# Nanobody mutations against an ANR family transcriptional regulator from Yersinia intermedia

The binder covers a helical surface of the Yersinia intermedia ANR family transcriptional regulator. One stretch of this surface sets acidic side chains around a phenylalanine and leucines, and another presents a glutamine, an alanine and arginines. The binder is a nanobody (VHH). Nothing here is measured in a lab: the structures and all effects on binding are computed predictions.

Target sequence: MPESECDWWTSDYVALATQAAEKEQAGAWEEAFLQWDLAANSALLDMNRAWAQGRARFCRKRHAVLLRQAMYQQGRLHPVVM

Starting binder: DVQLVESGGGLVQPGGSLRLSCAASGDTSGIDLMGWYRQAPGKQRELVATISSGSTAVYADSVKGRFTISRDNAKNTVYLQMNSLRPEDTAVYYCNAKYYLADDSVKQYWGQGTLVTVSS

Here is the predicted structure of the unmutated complex.
């Protein structure tokens, strides 16, 4: 079978990426980060792995921004000036 | 670089419990994820559990409700509490640490593996 279609026929990547996208759409950024990492681990195609890793990093960054904003509101951090 | 040292594997009867530990040393300040993977003879390595620095965890379906991952950030150590062990849990268990880098790449480190055998 062509390797370019392996992820379509293996339900692990598609199912995991779907779960990750659902967490991302729900704004559950840290969970989405972990679920995208899980999808990346299961990917057989480089294109899918790169996509999932990019989404994971986006979700991780989104979570870090929100966490920093929450800590600022509590007086525990100064804002990043950049 | 990061070094990962695993411990806690062994032989246990079905229904028993084990607790695995993995201590990270070296340049540990940037680790985004730590986790446990396992590889049984003749099978591909599979995820068991992964945990973020904020202690959010995900589990493989086959271990949900039986295994618990936790971490001690002060010690840079991750644990896997394995309860209700079954013969199909027999595998070499590997600790993993991951950095998500700014250039879209992921750098990861692996431990040496610790053998868990579940048998009568």

Numbering runs sequentially along each chain, with no antibody scheme. At the start, the binder's CDR1 lies against target F33, L34, D37 and R60, its CDR2 against E30, E31 and L34, and its CDR3 against F33, D37, N41, Q53, A56 and R57. In the framework, binder Y37 hydrogen-bonds to target N41 and binder L47 rests on target L38. Every mutation is in the binder, and each mutant is built on the best design so far.

## Y100H

Binder Y100, in CDR3, lies against target F33, D37, Q53, A56 and R57 and hydrogen-bonds to D37. Following Y100H, the binder is predicted to bind much less tightly, so tyrosine stays. The mutant has no reliable placement on the target. Histidine is shorter and more polar, and probably cannot both fill this site and reach D37.

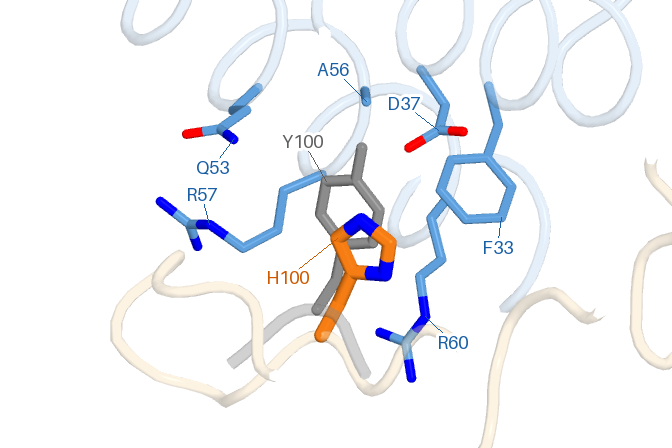
Y100H is laid onto the earlier pose near target F33, D37 and R57, with the old side chain gray, the new one orange and target residues blue. Here and below, any dashes link polar atoms that lie close in one sampled model; the text counts only contacts that most of the models share.

## K98L and Y100S

Binder K98, also in CDR3, forms a salt bridge with target D37 and a hydrogen bond to N41, while binder Y100 spans target F33 to R57. K98L and Y100S, when placed in the best design so far, shift predicted binding very unfavorably and are dropped. No dependable complex emerges. Leucine gives up the charge and serine the ring, and either loss could be responsible.

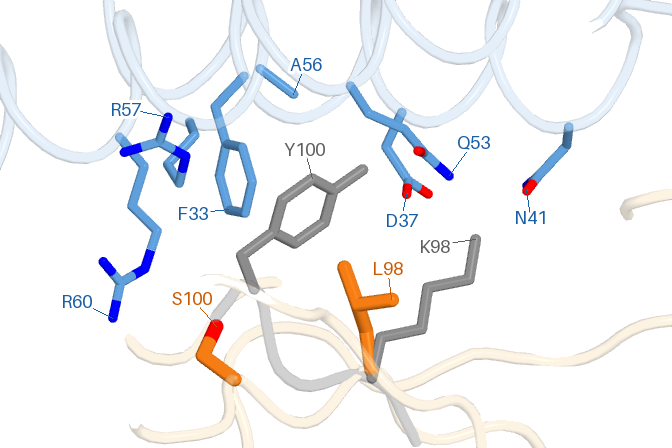
K98L and Y100S are overlaid on the earlier pose beside target F33, D37, N41 and R57.

## T56K and Y100R

Binder T56, in CDR2, touches target E30 and E31 and hydrogen-bonds to E30. Binder Y100 fills the site by target F33 and R57. Computed against the best design so far, the pair is strongly negative for binding, and neither mutation is kept. The binder's position becomes uncertain. Arginine at 100 would bring positive charge near target R57 and R60, a plausible problem, though T56K may contribute.

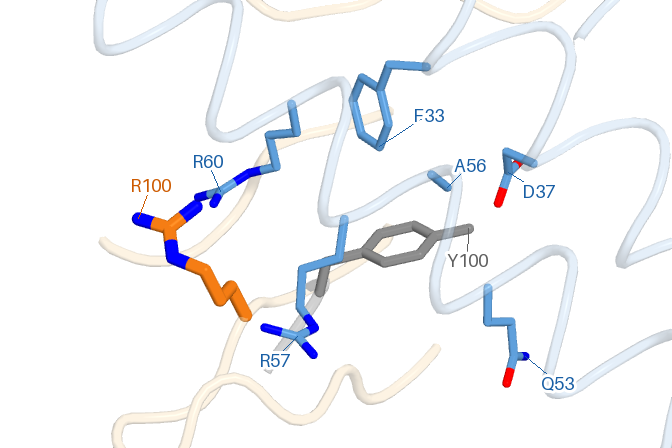
Y100R is superimposed on the earlier pose among target F33, D37, R57 and R60.

## D32K

Binder D32, in CDR1, leans on target F33 and forms a salt bridge with R60. According to the prediction, the D32K mutant binds worse, so aspartate stays. The lysine finds no lasting partner, and binder K98 loses its hydrogen bond to target N41, although some contacts appear elsewhere. The likely cause is that an attraction to target R60 becomes a repulsion.

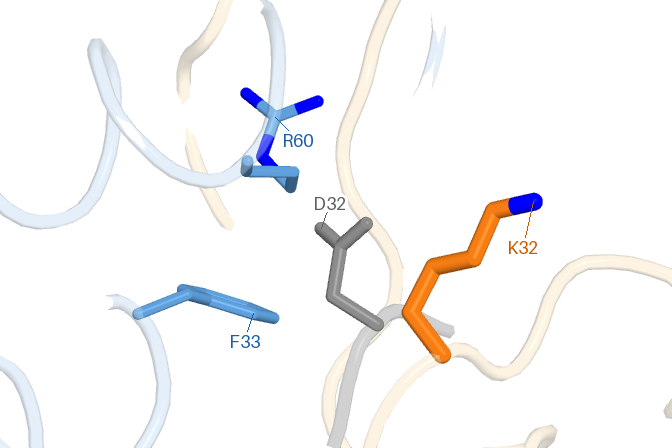
D32K is shown with target F33 and R60.

## L101A

Binder L101, in CDR3, only grazes target R57. In the model, the L101A mutant looks like a better binder, and it becomes the best design so far. Backbone hydrogen bonds to target R57 appear from binder A101, D104 and S105, and binder T50 meets target L38. The smaller side chain probably lets the loop settle around the arginine, where main-chain carbonyls make good partners.

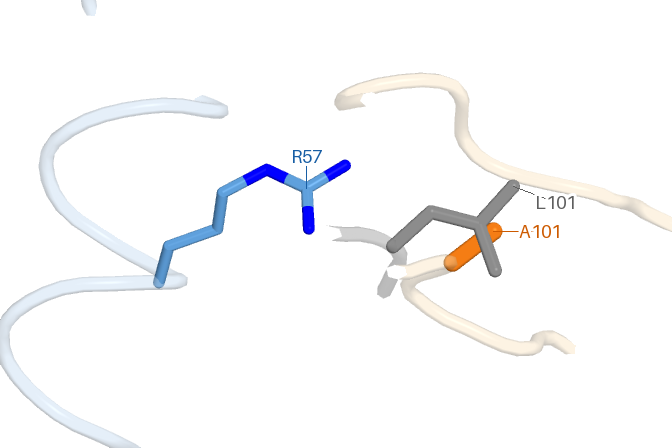
L101A is shown beside target R57.

## S52R and V106E

Binder S52, in CDR2, hydrogen-bonds to target E30, and binder V106, in CDR3, rests against target Q53. Were the binder to take on S52R and V106E, the expected result would be a large loss of binding, so both are set aside. The mutant cannot be placed with confidence. Arginine may be too bulky for the serine's spot despite the nearby acid, but the new charge at 106 could also be at fault.

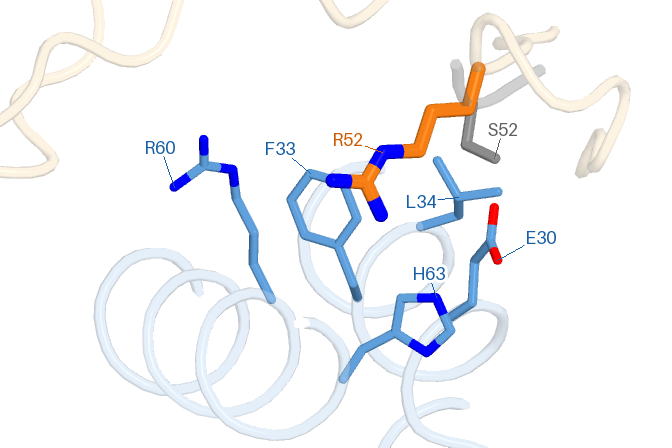
S52R is shown among target E30, F33, L34, R60 and H63.

## S52M and V106H

These mutations again replace the binder's serine at target E30 and its valine at target Q53. Following S52M and V106H, the binder is predicted to bind far less tightly, and neither is retained. Binder M52 lies against target E30, F33 and L34 without the serine's hydrogen bond, while binder H106 gains one to target Q53. Binder T50 slips off target L38. The contacts do not readily explain so large a drop, though position 52 may need a small polar residue.

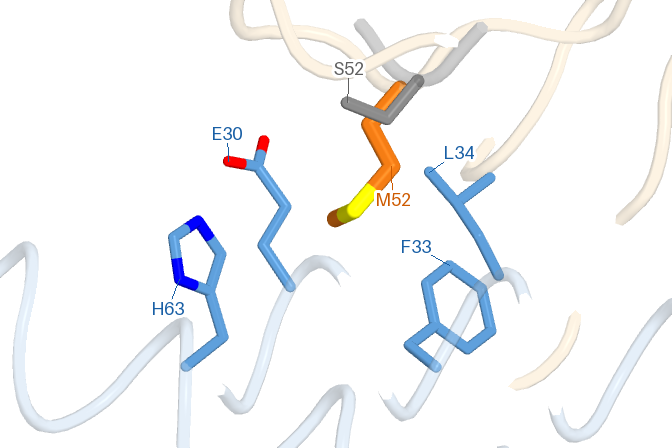
S52M is shown with target E30, F33, L34 and H63.

## G54Y and T56R

Binder G54, in CDR2, just brushes target E30, to which binder T56 is hydrogen-bonded. G54Y and T56R, when placed in the best design so far, leave predicted binding about where it was and are not adopted. Binder Y54 reaches target E30, H63 and L67, and binder R56 forms salt bridges with target E30 and E31. Meanwhile, binder D32 leaves target F33 and binder T50 leaves target L38. These losses may offset the gains, and exposed salt bridges often add little because water competes for the charges.

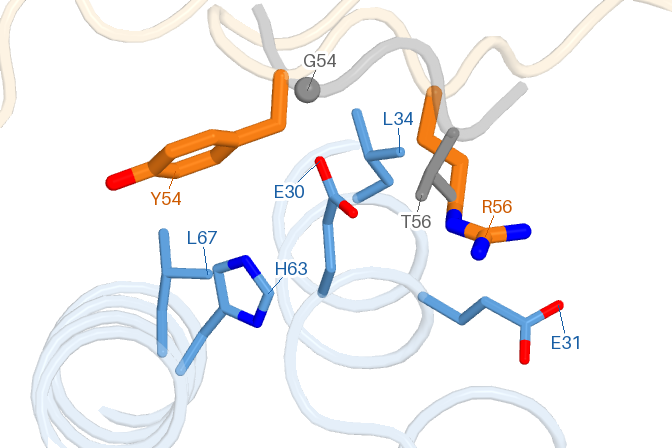
G54Y and T56R are shown with target E30, E31, L34, H63 and L67.

## D32Y and L33I

Binder D32 pairs with target R60, and its CDR1 neighbor L33 nestles against target F33, L34 and D37. Computed against the best design so far, D32Y with L33I is heavily negative for binding and is discarded. The prediction settles on no clear arrangement. Tyrosine removes the charge facing R60, and isoleucine branches closer to the backbone than leucine, so either could upset the loop's fit.

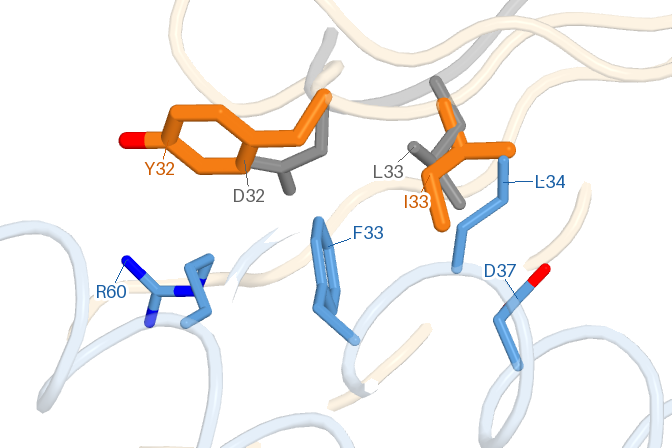
D32Y and L33I are shown by target F33, L34, D37 and R60.

## G30S and T56V

Binder G30, in CDR1, has no consistent contact with the target, while binder T56 touches target E30 and E31 and hydrogen-bonds to E30. According to the prediction, this mutant binds better, and both mutations join L101A in the best design so far. Binder S30 still stays clear of the target. Binder V56 keeps the threonine's shape and packing without its hydroxyl, and the backbone of binder G54 now hydrogen-bonds to target E30. Binder T50 loses close contact with target L38. CDR2 may sit better this way, or serine may steady CDR1, and the credit cannot be divided.

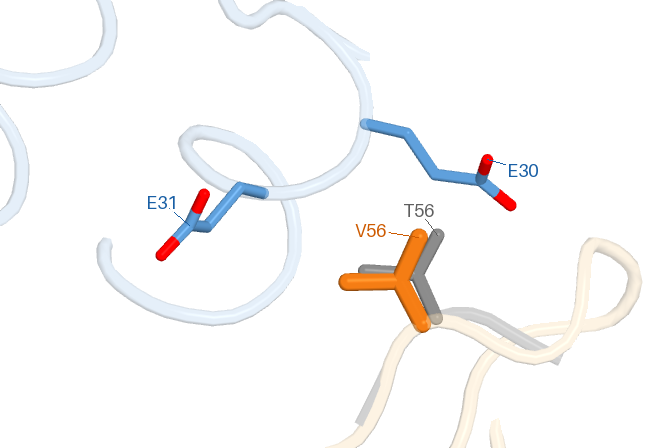
T56V is shown against target E30 and E31.

## V56K and V106S

Binder V56 lies against target E30 and E31, and binder V106 against target Q53. In the model, the V56K and V106S mutant looks like a worse binder, so both valines remain. Binder K56 touches only target E30 and makes no salt bridge. Binder S106 leaves target Q53 and merely skims R57, and binder S105 loses its backbone hydrogen bond to that arginine. Looser packing in either loop could account for the decline.

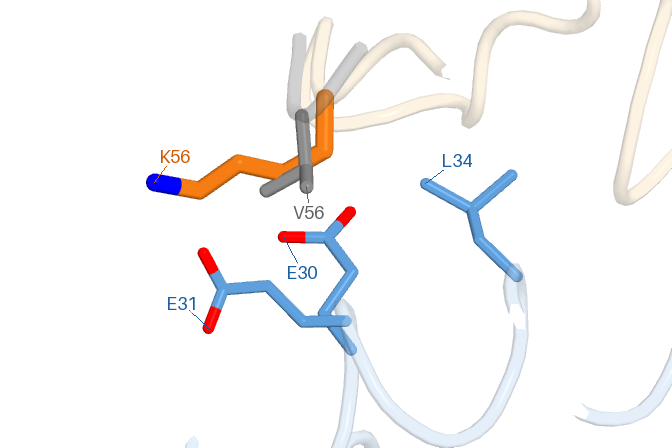
V56K is shown near target E30, E31 and L34.

## A101S

Binder A101 hydrogen-bonds to target R57 through its backbone. Were the binder to take on A101S, the expected result would be essentially no change in binding, and alanine is retained. Serine makes the same backbone bond. This suggests that small size matters here and that a hydroxyl adds little.

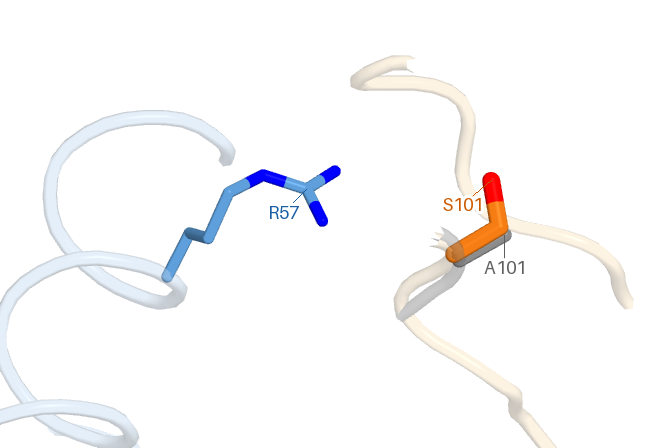
A101S is shown next to target R57.

## Y100K and A101S

Binder Y100 occupies its site around target F33, D37 and R57, and both it and binder A101 make backbone hydrogen bonds to R57. Following Y100K and A101S, the binder is predicted to bind much less tightly, and the pair is dropped. No trustworthy binding geometry emerges. Because A101S alone is neutral, Y100K is the likely cause. A flexible, positive chain seems a poor substitute for a broad ring beside the target's arginines.

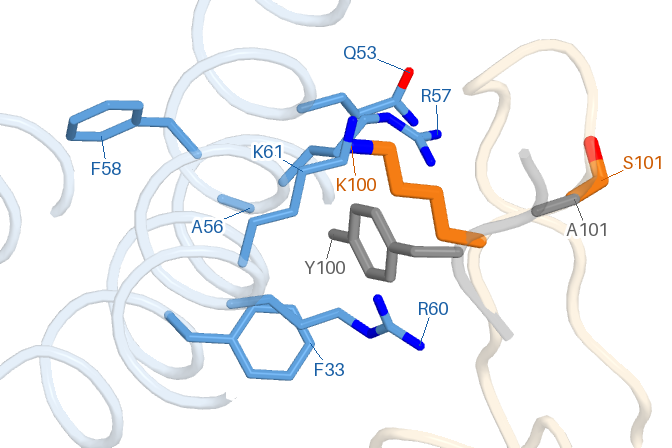
Y100K and A101S are laid onto the earlier pose near target F33, Q53, R57 and R60.

## T50R and V106L

Binder T50, in CDR2, lightly touches target L34 and L38, and binder V106 sits against target Q53. T50R and V106L, when placed in the best design so far, shift predicted binding unfavorably and are not kept. Binder R50 lies along target L34 and forms a salt bridge with D37, but binder K98 loses its hydrogen bond to target N41. Binder L106 makes only glancing contact with target Q53 and R57. The arginine may compete with K98 around D37, or leucine may fit less well than valine.

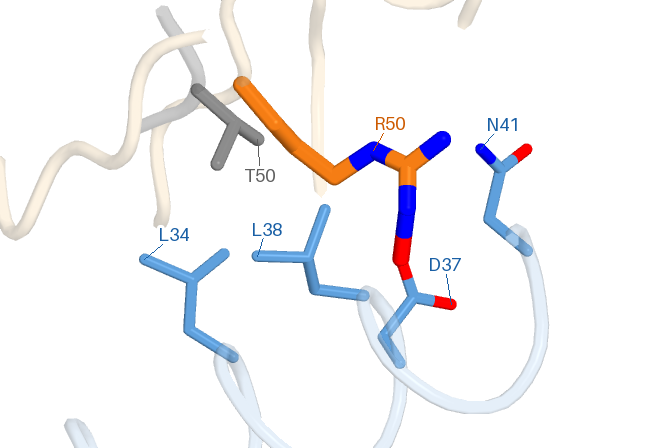
T50R is shown with target L34, D37, L38 and N41.

## L33Y and D104R

Binder L33 sits against target F33, L34 and D37. Binder D104, in CDR3, holds target R57 through a salt bridge and a backbone hydrogen bond. Computed against the best design so far, L33Y with D104R is sharply negative for binding and is left behind. The binder has no well-defined position. Tyrosine may overfill the leucine's space, and arginine at 104 would face a like charge.

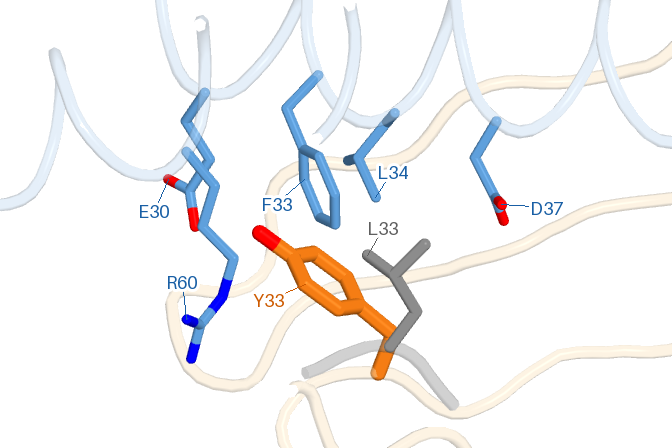
L33Y is shown among target E30, F33, L34, D37 and R60.

## D32V and S55L

Binder D32 forms its salt bridge with target R60, while binder S55, in CDR2, hardly reaches target E30. According to the prediction, the D32V and S55L mutant binds far worse, so neither is carried forward. Its placement is unreliable. Losing the acid opposite R60 fits the other results at position 32, although S55L may share the blame.

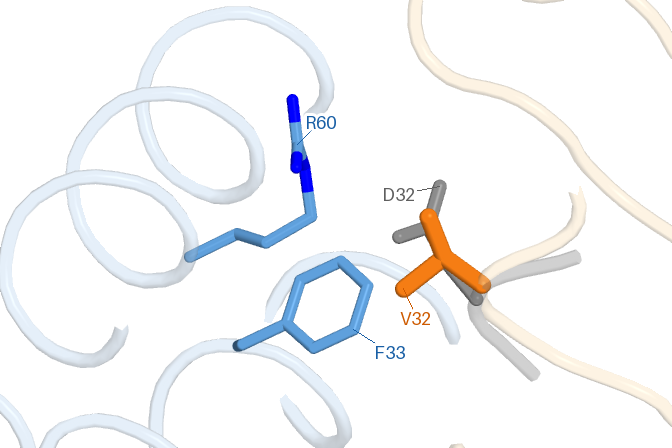
D32V is shown beside target F33 and R60.

## A57D and D104E

Binder A57, in CDR2, makes faint contact with target L34, and binder D104 pairs with target R57. In the model, the A57D and D104E mutant looks like a worse binder and is not adopted. Binder D57 still only skims target L34, and binder S52 loses contact with that leucine. Binder E104 keeps the backbone bond to target R57 but makes no salt bridge. An added acid near the target's acidic and nonpolar stretch may be unwelcome, or glutamate may fit poorly at 104.

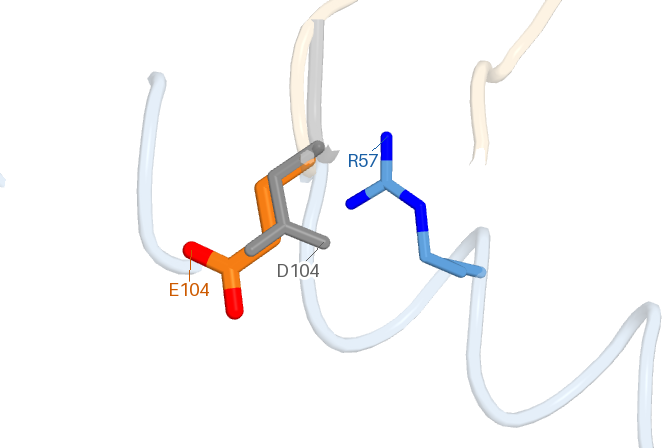
D104E is shown with target R57.

## Q108D

Binder Q108, in CDR3, makes no sustained contact with the target. Were the binder to take on Q108D, the expected result would be little or no change in binding, so glutamine stays. The aspartate also finds no partner, which probably explains the indifference. Elsewhere, binder T50 moves closer to target L34 and L38, while binder S52 leaves L34.

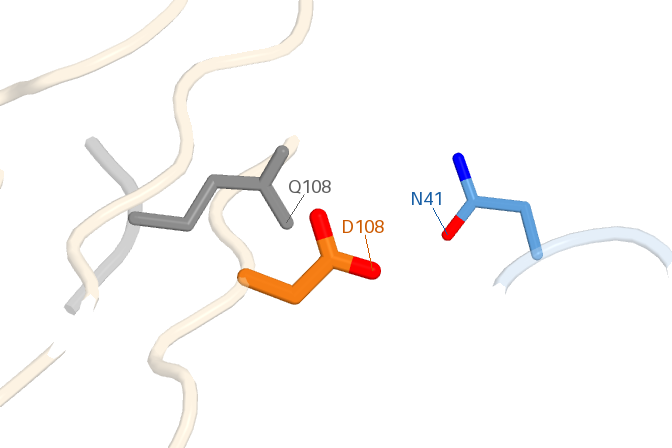
Q108D is shown with target N41.

## V58A and D104L

Binder V58, in CDR2, rests on target L34 and L38, and binder D104 has its salt bridge and backbone bond to target R57. Following V58A and D104L, the binder is predicted to bind more tightly, and both are kept. Binder L104 preserves the backbone bond and lies against target R57, so the salt bridge appears dispensable. Binder A58 only brushes target L34, Q35 and L38. Binder T50 closes onto target L34 as binder L33 and S52 leave it, and binder L47 leaves target L38. Leucine may suit the arginine's nonpolar stem, or alanine may let CDR2 resettle, but neither mutation is tested alone.

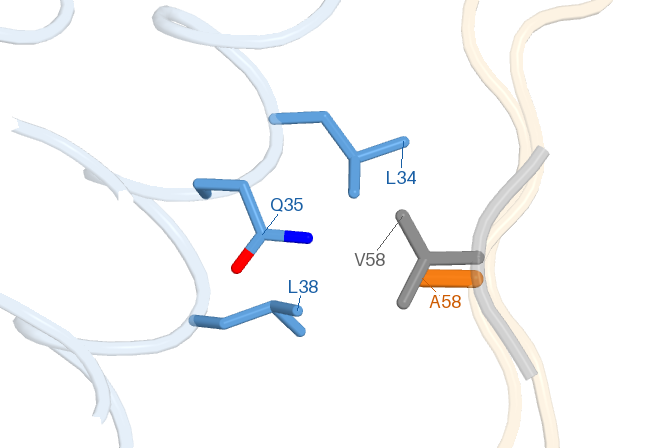
V58A is shown by target L34, Q35 and L38.

## The resulting design

The best design overall carries G30S, T56V, V58A, L101A and D104L. It is predicted to bind far better than the starting design, with moderate confidence in the modelled interface.

Final binder: DVQLVESGGGLVQPGGSLRLSCAASGDTSSIDLMGWYRQAPGKQRELVATISSGSVAAYADSVKGRFTISRDNAKNTVYLQMNSLRPEDTAVYYCNAKYYAADLSVKQYWGQGTLVTVSS

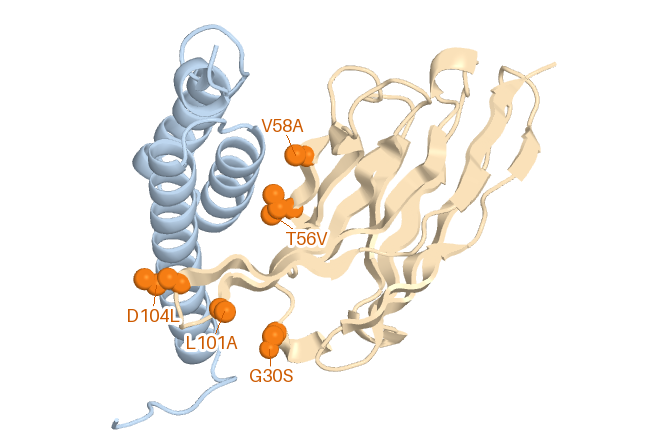
The whole final complex is shown with the target pale blue, the binder pale orange and the side chains that differ from the start as orange spheres.

## What this target wants from a binder

The predictions favor a tyrosine at binder position 100, spanning target F33, D37, Q53, A56 and R57, and an acid at binder position 32, facing target R60. Every mutant that replaces either fares worse. Binder K98 and Y37 supply polar partners for target D37 and N41, and binder L33 supplies nonpolar contact with target F33, though none is tested alone.

Around target R57, the predictions favor backbone hydrogen bonds from CDR3, with a small residue such as alanine or serine at binder position 101. Leucine at 104 is favored together with alanine at 58. Binder V106 suits target Q53, and all its replacements, each made with another mutation, do worse. Along target E30, E31, L34 and L38, the favored CDR2 has compact side chains: T50, S52, G54, V56 and A58.

The predictions argue against positive charge facing the target's arginines, at binder positions 32 and 100 and possibly 104, and tentatively against bulk at 33 and 52. Adding lysine or arginine to CDR2 to meet the target's acids brings no predicted gain in any combination tried, even when new salt bridges form.